Stepwise mutation of a minibinder against a gamma-butyrobetaine hydroxylase-like domain

The target is a gamma-butyrobetaine hydroxylase-like N-terminal domain-containing protein from Betaproteobacteria, possibly a single domain of it: MSNEPIPIEIRQLAASRELEINWSDGLVSRFKDAALRRACRCTTCRQLTARHEDIPCPEDIRILSIVPVGSYAMQIGFDDGHDRGIFPWSYLRQLECEA

The starting design is a 94-residue minibinder: SQKILEKILEEEKEEILKESKIDKKELEKALKEVKKFIRKNKIVMYMIVLLEDGKTLQFYFIDEENNVYLLVFTLDDKGKLSLSSYSKSKYKNN

A model of the two together, with the target as the first chain:
Amino acid sequence: MSNEPIPIEIRQLAASRELEINWSDGLVSRFKDAALRRACRCTTCRQLTARHEDIPCPEDIRILSIVPVGSYAMQIGFDDGHDRGIFPWSYLRQLECEA
Amino acid sequence: SQKILEKILEEEKEEILKESKIDKKELEKALKEVKKFIRKNKIVMYMIVLLEDGKTLQFYFIDEENNVYLLVFTLDDKGKLSLSSYSKSKYKNN
Repeated sequence: MSNEPIPIEIRQLAASRELEINWSDGLVSRFKDAALRRACRCTTCRQLTARHEDIPCPEDIRILSIVPVGSYAMQIGFDDGHDRGIFPWSYLRQLECEA
Repeated sequence: SQKILEKILEEEKEEILKESKIDKKELEKALKEVKKFIRKNKIVMYMIVLLEDGKTLQFYFIDEENNVYLLVFTLDDKGKLSLSSYSKSKYKNN
């Protein structure tokens, strides 16, 4: 068994605008859709951050899709058309600890 | 273990009912089938998405062999919740 916590359940209920993760070590993380959109590290978002530009994120932004990527991440699609963001479990865990 | 996943899934029932147009009897029936699926296929992780229409409940499952399953349940005009889509694929780790 890996020492690194991994998700065992991920929940997205569209009306709540909140994604919930139950982790293998018993932690429960809750992320607002907008917080995940602002945390996106796709190429476009990384370029905006490097130029010190705001990542566009309306507070009513909504996750439309989550899709597993291998055993290490998920890809999240947002209703602003931004759908290339990859969120590794380790990154999501880092966001939880920093919040 | 699959028992932990089933327990967490049961705990999600009330929030799904609150956020959806699915009646309790239909949801309980679908969740019973999902719990059987979790046990049968030795599922180790799953994702639940309830779409904005409150009528579409999507599950992604990952088993011990990294097979990925997509099961989609949809609510029809008569209030019946049934499996409307199924797929299975395999991902390889690097």

The site centers on the target strand from Ile8 to Leu13, which pairs with the binder's first strand through backbone hydrogen bonds. The binder's first helix lies over target Ile8, Glu9, Arg11 and Leu13, while its second strand reaches target Val67 and Pro68. All structures and outcomes here are predicted, not measured. Each step mutates the running best, initially the starting design.

Step 1. E15R+E52D changes binder helix residue Glu15, which rests on target Leu13, and loop residue Glu52, which forms a salt bridge with target Arg62. Predicted binding is greatly weakened relative to the running best. No reliable pose emerges. Arginine may be repelled by target Arg11, or aspartate may fall short of Arg62.

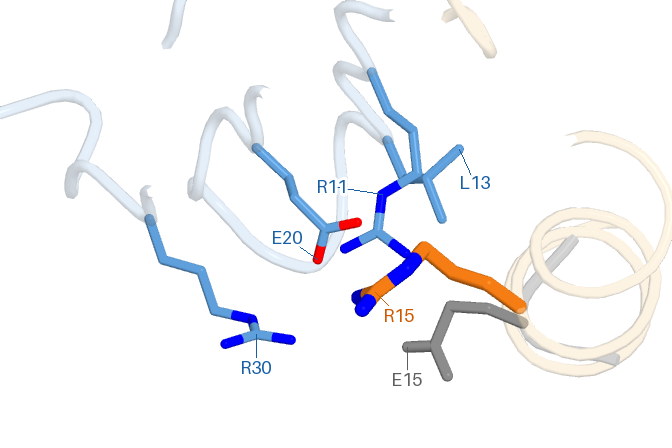
E15R, laid onto the earlier pose, with the old side chain gray, the new one orange and target Arg11, Leu13 and Glu20 blue. Each close-up shows one of several predicted models, with close polar atoms joined by dashes; the discussion ignores those that don't recur across predictions.

Step 2. E12L+E15H+V49I replaces binder Glu12, salt-bridged to target Arg11, along with Glu15 and Val49, which touch target Leu13 and Ile66 respectively. This variant's modelled binding is far weaker than that of the running best. It cannot be placed with confidence, so losing the salt bridge is only a possible cause.

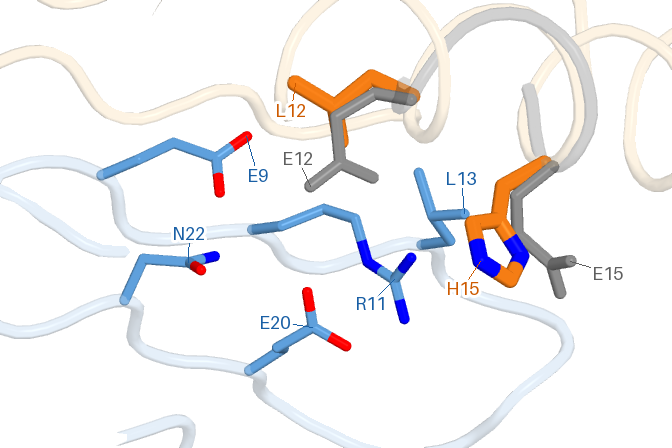
E12L+E15H, laid onto the earlier pose, near target Glu9, Arg11 and Leu13.

Step 3. Y46I+V49N+L50E alters the binder's first strand, where Tyr46 hydrogen-bonds to target Glu9, Val49 meets target Ile66 and Leu50 meets target Leu13. Relative to the running best, the predicted interaction is neither clearly stronger nor weaker, and the mutations are not kept. Ile46 loses the side-chain hydrogen bond, but Asn49 and Glu50 bond to the backbone of target Leu64 and Ala14, perhaps compensating.

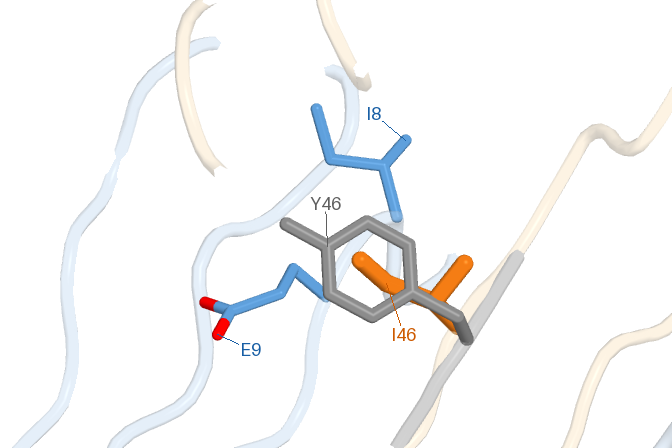
Y46I beside target Ile8 and Glu9.

Step 4. I8R+M45V changes binder Ile8, which touches target Ile8, Glu9 and Asn22, and binder Met45, nestled among target Pro7, Ile8, Ile10 and Trp89. The expected effect is a much looser hold on the target. There is no dependable pose. Valine may underfill the nonpolar patch, or arginine may disturb the helix's seating.

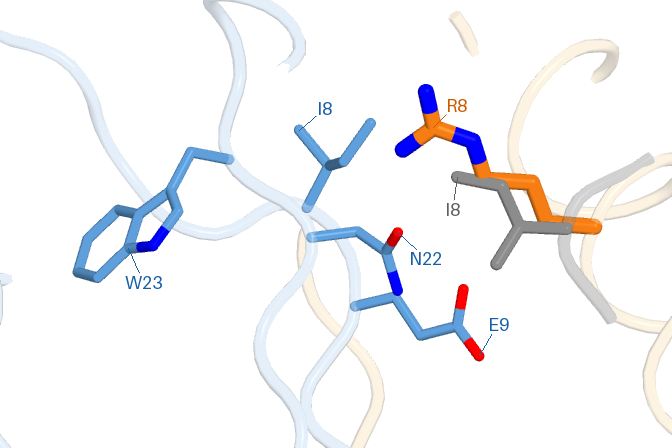
I8R near target Ile8, Glu9, Asn22 and Trp23.

Step 5. I8L+E19H+M47I revisits binder Ile8 and changes Glu19, on target Leu13, and Met47, against target Ile10, Ile66 and Pro68. The thing to know is that it is predicted to strengthen the interaction, and it becomes the running best. All three new side chains keep the same partners, so contacts do not explain the gain. Leucine's preference for helices and isoleucine's for strands may contribute.

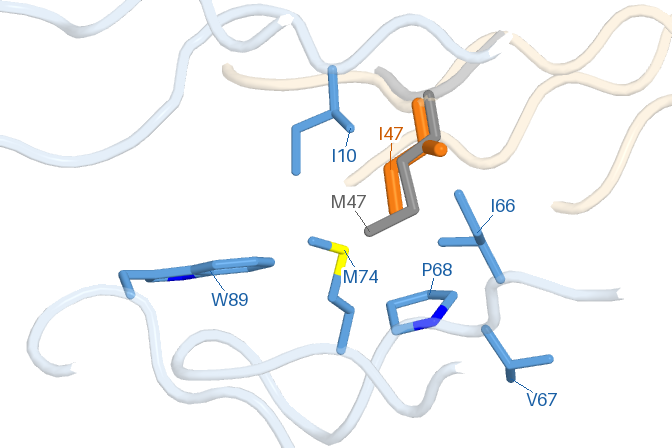
M47I among target Ile10, Ile66, Pro68 and Trp89.

Step 6. L8F+E12N+I16M alters the binder helix, where Leu8 covers target Ile8, Glu9 and Asn22, Glu12 pairs with target Arg11, and Ile16 grazes target Leu13. Computed binding is weakened relative to the running best. Phe8 and Met16 keep similar contacts, while Asn12 hydrogen-bonds to target Glu9 and Arg11. These bonds may be a poor substitute for the salt bridge.

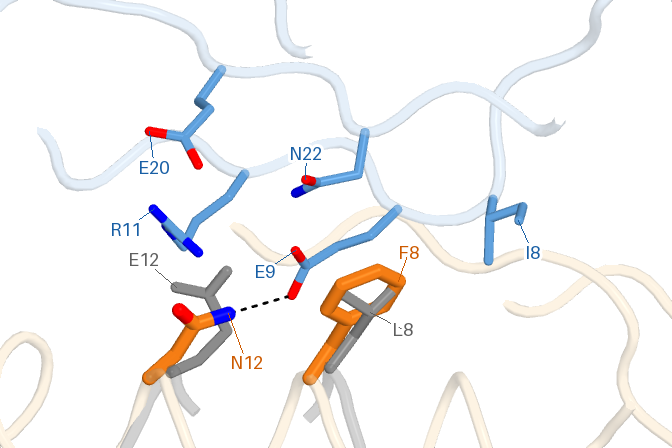
L8F+E12N facing target Ile8, Glu9, Arg11 and Asn22.

Step 7. E15F+Y46W+I62N changes binder Tyr46, the partner of target Glu9, and two marginal contacts: Glu15 near target Arg11 and Leu13, and Ile62 near target Pro68 and Gly70. Binding is predicted to be far weaker than that of the running best. Without a trustworthy pose, added bulk and lost nonpolar surface are only guesses at the cause.

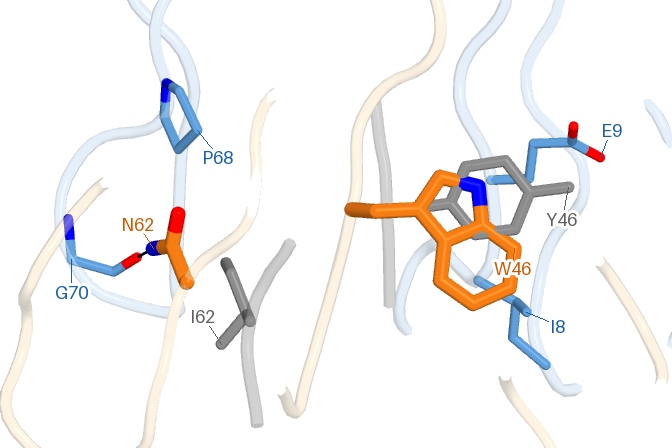
Y46W+I62N with target Ile8, Glu9, Pro68 and Gly70.

Step 8. I47V+V68F shortens binder Ile47, which contacts target Ile10, Ile66 and Pro68, and enlarges third-strand Val68, which skims that proline. Relative to the running best, this makes the modelled interaction weaker. Val47 no longer reaches target Pro68, although Phe68 now lies against it and target Gly70. The added packing may not make up for a smaller side chain at the center.

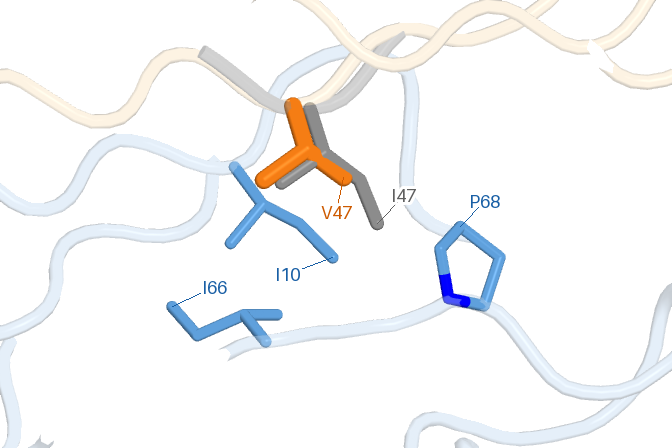
I47V beside target Ile10, Ile66 and Pro68.

Step 9. Y46W+L51M+N93H changes binder Tyr46, on target Glu9, and loop residues Leu51 and Asn93, which brush target Ala14 and Ser71. The predicted hold on the target is looser. Trp46 preserves tyrosine's contacts, Met51 stays peripheral and His93 has no stable partner. Binder Leu8 and Ile48 lose their packing against target Glu9 and Arg11, suggesting that tryptophan may crowd its neighbors.

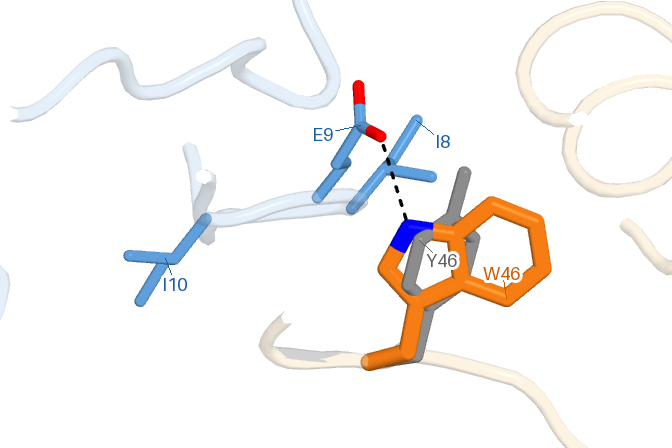
Y46W alongside target Ile8, Glu9 and Ile10.

Step 10. I16V+Y46K changes binder Ile16, at the edge of target Leu13, and Tyr46, bonded to target Glu9. The pair is expected to weaken the interaction. Val16 remains marginal. Lys46 gains a salt bridge to target Glu9, but binder Glu12 loses its bridge to target Arg11, probably an unfavorable trade.

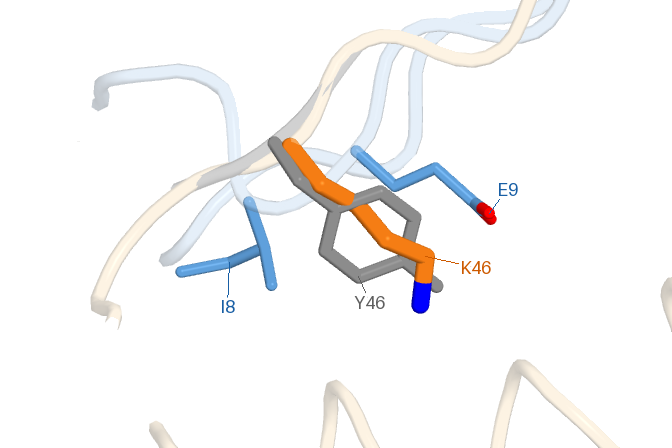
Y46K next to target Ile8 and Glu9.

Step 11. M45F+Y46L replaces binder Met45, in the patch around target Trp89, and Tyr46, over target Glu9. Predicted binding is weakened relative to the running best. Phe45 keeps methionine's partners, while Leu46 loses the side-chain hydrogen bond. Step 3 tolerates that loss, so the rigid ring at binder position 45 may share the responsibility.

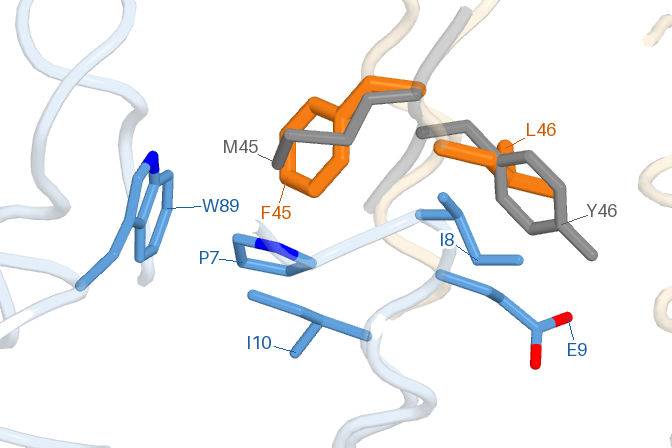
M45F+Y46L with target Pro7, Glu9, Ile10 and Trp89.

Step 12. E12D+I47H+L51V changes binder Glu12, paired with target Arg11, Ile47, on target Ile10, Ile66 and Pro68, and Leu51, near target Ala14. Its computed binding is weaker than that of the running best. Asp12 retains the salt bridge but not the packing, and His47 trades target Pro68 for a hydrogen bond to target Gln12. A shorter acid and a polar ring may both fit less snugly.

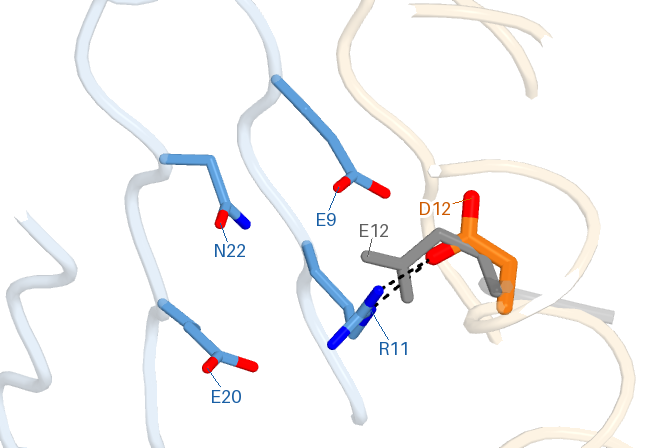
E12D near target Glu9, Arg11 and Glu20.

Step 13. L9M+V44T+I48F changes binder Leu9 and Val44, which only graze target Glu9 and Ile8, and Ile48, which leans on target Arg11. The predicted interaction is about as strong as that of the running best, which stays in place. Met9 and Thr44 remain peripheral. Phe48 preserves both strand pairing and contact with the arginine, suggesting room for different nonpolar shapes.

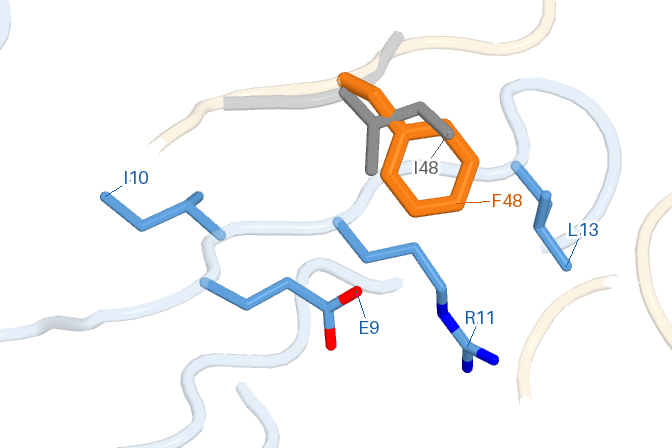
I48F beside target Glu9, Ile10, Arg11 and Leu13.

Step 14. E12W+I47L+Y60L changes binder Glu12, bridged to target Arg11, Ile47, in the nonpolar patch at target Ile10, and Tyr60, on target Val67 and Pro68. The modelled hold is looser. Trp12 spreads over target Arg11, Gln12 and Leu13, while Leu47 loses target Pro68 and Leu60 loses target Val67. The broader contact apparently cannot offset these losses and the missing salt bridge.

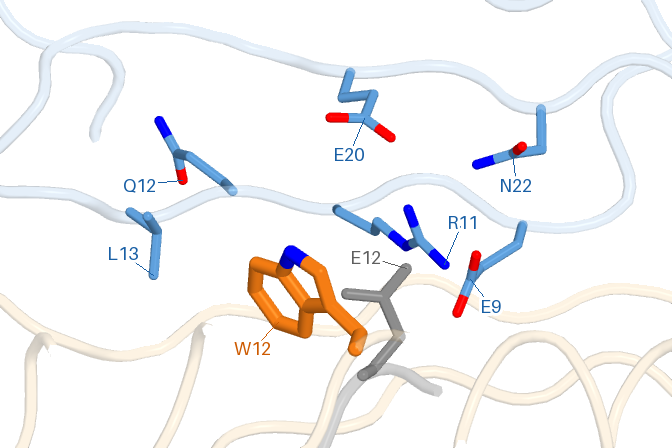
E12W near target Arg11, Gln12 and Leu13.

Step 15. I48L+I62F changes binder Ile48, against target Arg11, and second-strand Ile62, which scarcely reaches target Pro68 and Gly70. The thing to know is that it strengthens the predicted interaction, becoming the running best. Leu48 keeps the same contacts, and Phe62 settles on target Pro68 and Ser71. Binder His19 gains target Ala15 and Ser16, though binder Ile47 loses target Ile66 and Pro68. Aromatic packing on proline is a plausible benefit, but neither mutation is tested alone.

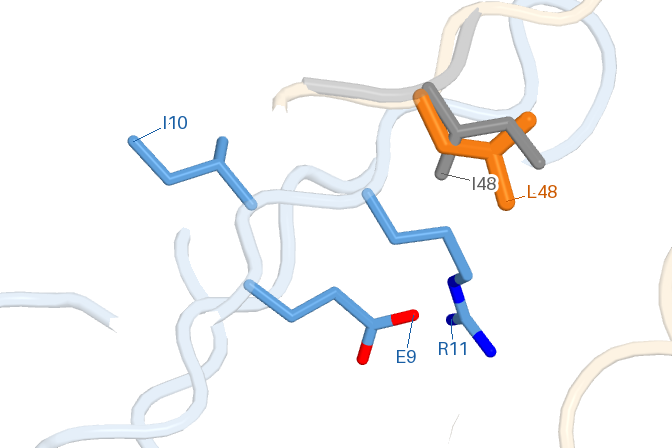
I48L alongside target Glu9, Ile10 and Arg11.

Step 16. L5F+I16Q changes binder helix residues Leu5 and Ile16, in faint contact with target Ile8 and Leu13. Expected binding is greatly weakened relative to the running best. Phe5 now rests on target Ile8 and Gln16 stays peripheral, while binder Leu8 and Glu12 stop packing against target Glu9. The helix may shift, although contacts hardly explain so large a drop.

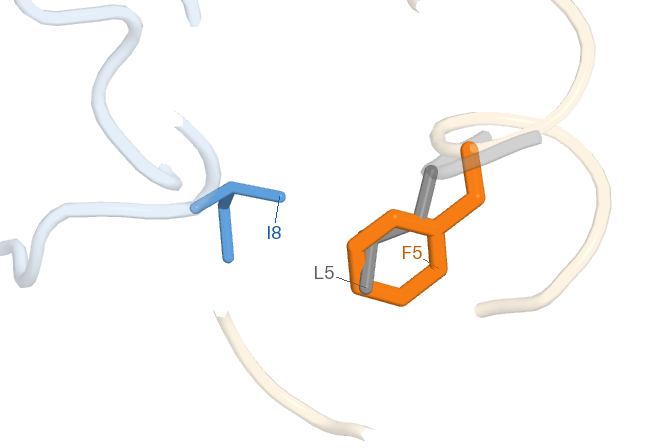
L5F next to target Ile8.

Step 17. V44F+I47G changes binder Val44, just reaching target Ile8, and Ile47, seated on target Ile10. Modelled binding is far weaker than that of the running best. Phe44 finds target Ile6, but Gly47 makes little contact and binder Met45 also loses target Ile10. Glycine probably leaves a cavity and loosens the strand.

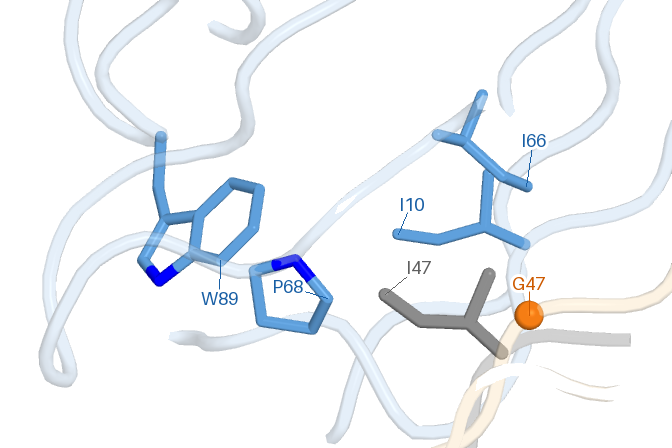
I47G among target Ile10, Ile66, Pro68 and Trp89.

Step 18. E12L+I47F replaces binder Glu12 and Ile47, the partners of target Arg11 and Ile10. Relative to the running best, it makes the computed interaction much weaker. Leu12 touches the arginine without balancing its charge. Phe47 reaches target Ile10 and Ile66, while binder Met45 loses that Ile10 contact. Both the missing salt bridge and crowding could matter.

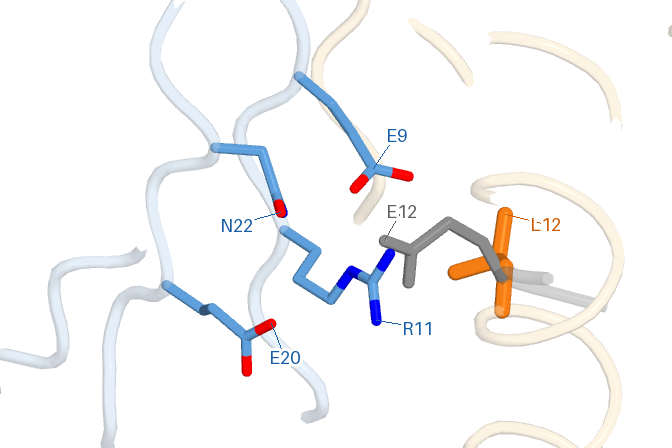
E12L facing target Glu9, Arg11 and Glu20.

Step 19. Y46N+L48R changes binder Tyr46 and Leu48, which lie against target Glu9 and Arg11. The predicted hold is much looser. Asn46 keeps tyrosine's contacts, and Arg48 bonds to the backbone of target Gln12 but no longer packs against target Arg11. Strand pairing survives, so neighboring positive charges and reduced nonpolar cover are likelier causes.

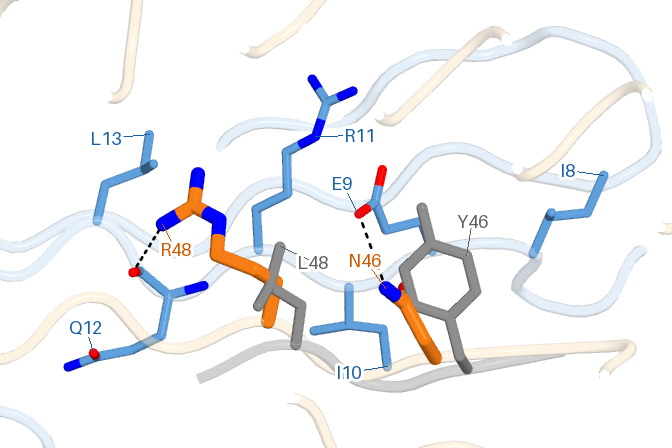
Y46N+L48R along the target strand from Ile8 to Leu13.

The overall best design comes from step 15, carries I8L+E19H+M47I+I48L+I62F, and is predicted to bind far better than the start, with a confidently modelled interface: SQKILEKLLEEEKEEILKHSKIDKKELEKALKEVKKFIRKNKIVMYILVLLEDGKTLQFYFFDEENNVYLLVFTLDDKGKLSLSSYSKSKYKNN

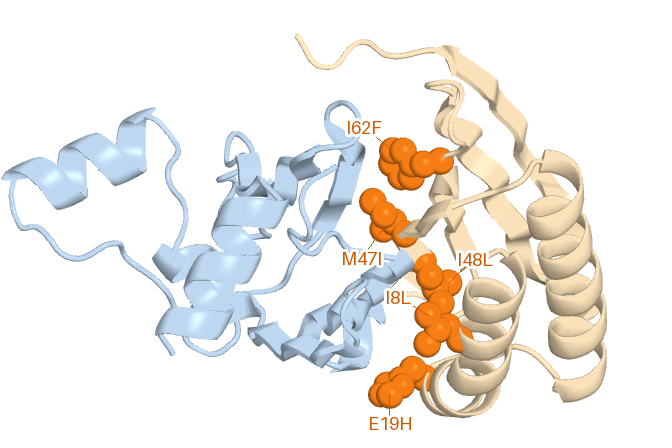
The final complex, with the target pale blue, the binder pale orange and side chains that differ from the start as orange spheres.

The predictions favor a binder strand whose positions 46, 48 and 50 pair with the target backbone from Ile8 to Ala14. On one face, binder Met45 and Ile47 supply medium-sized nonpolar side chains for the patch around target Ile10 and Trp89. On the other, binder Tyr46 meets target Glu9, while a nonpolar residue at 48 and the helix's Glu12 give target Arg11 packing and an opposite charge. Binder Leu8 and His19 seat the helix, Glu52 pairs with target Arg62, and aromatic rings at binder positions 60 and 62 cover target Pro68.

Because the mutations come in groups, each preference is an inference. The predictions disfavor variants that replace binder Glu12, Met45 or Ile47, put arginine at 8 or 48, or put tryptophan, lysine or asparagine at 46. Binder positions 15 and 16 also call for caution despite their light contact, since every variant that changes either is predicted to bind more weakly.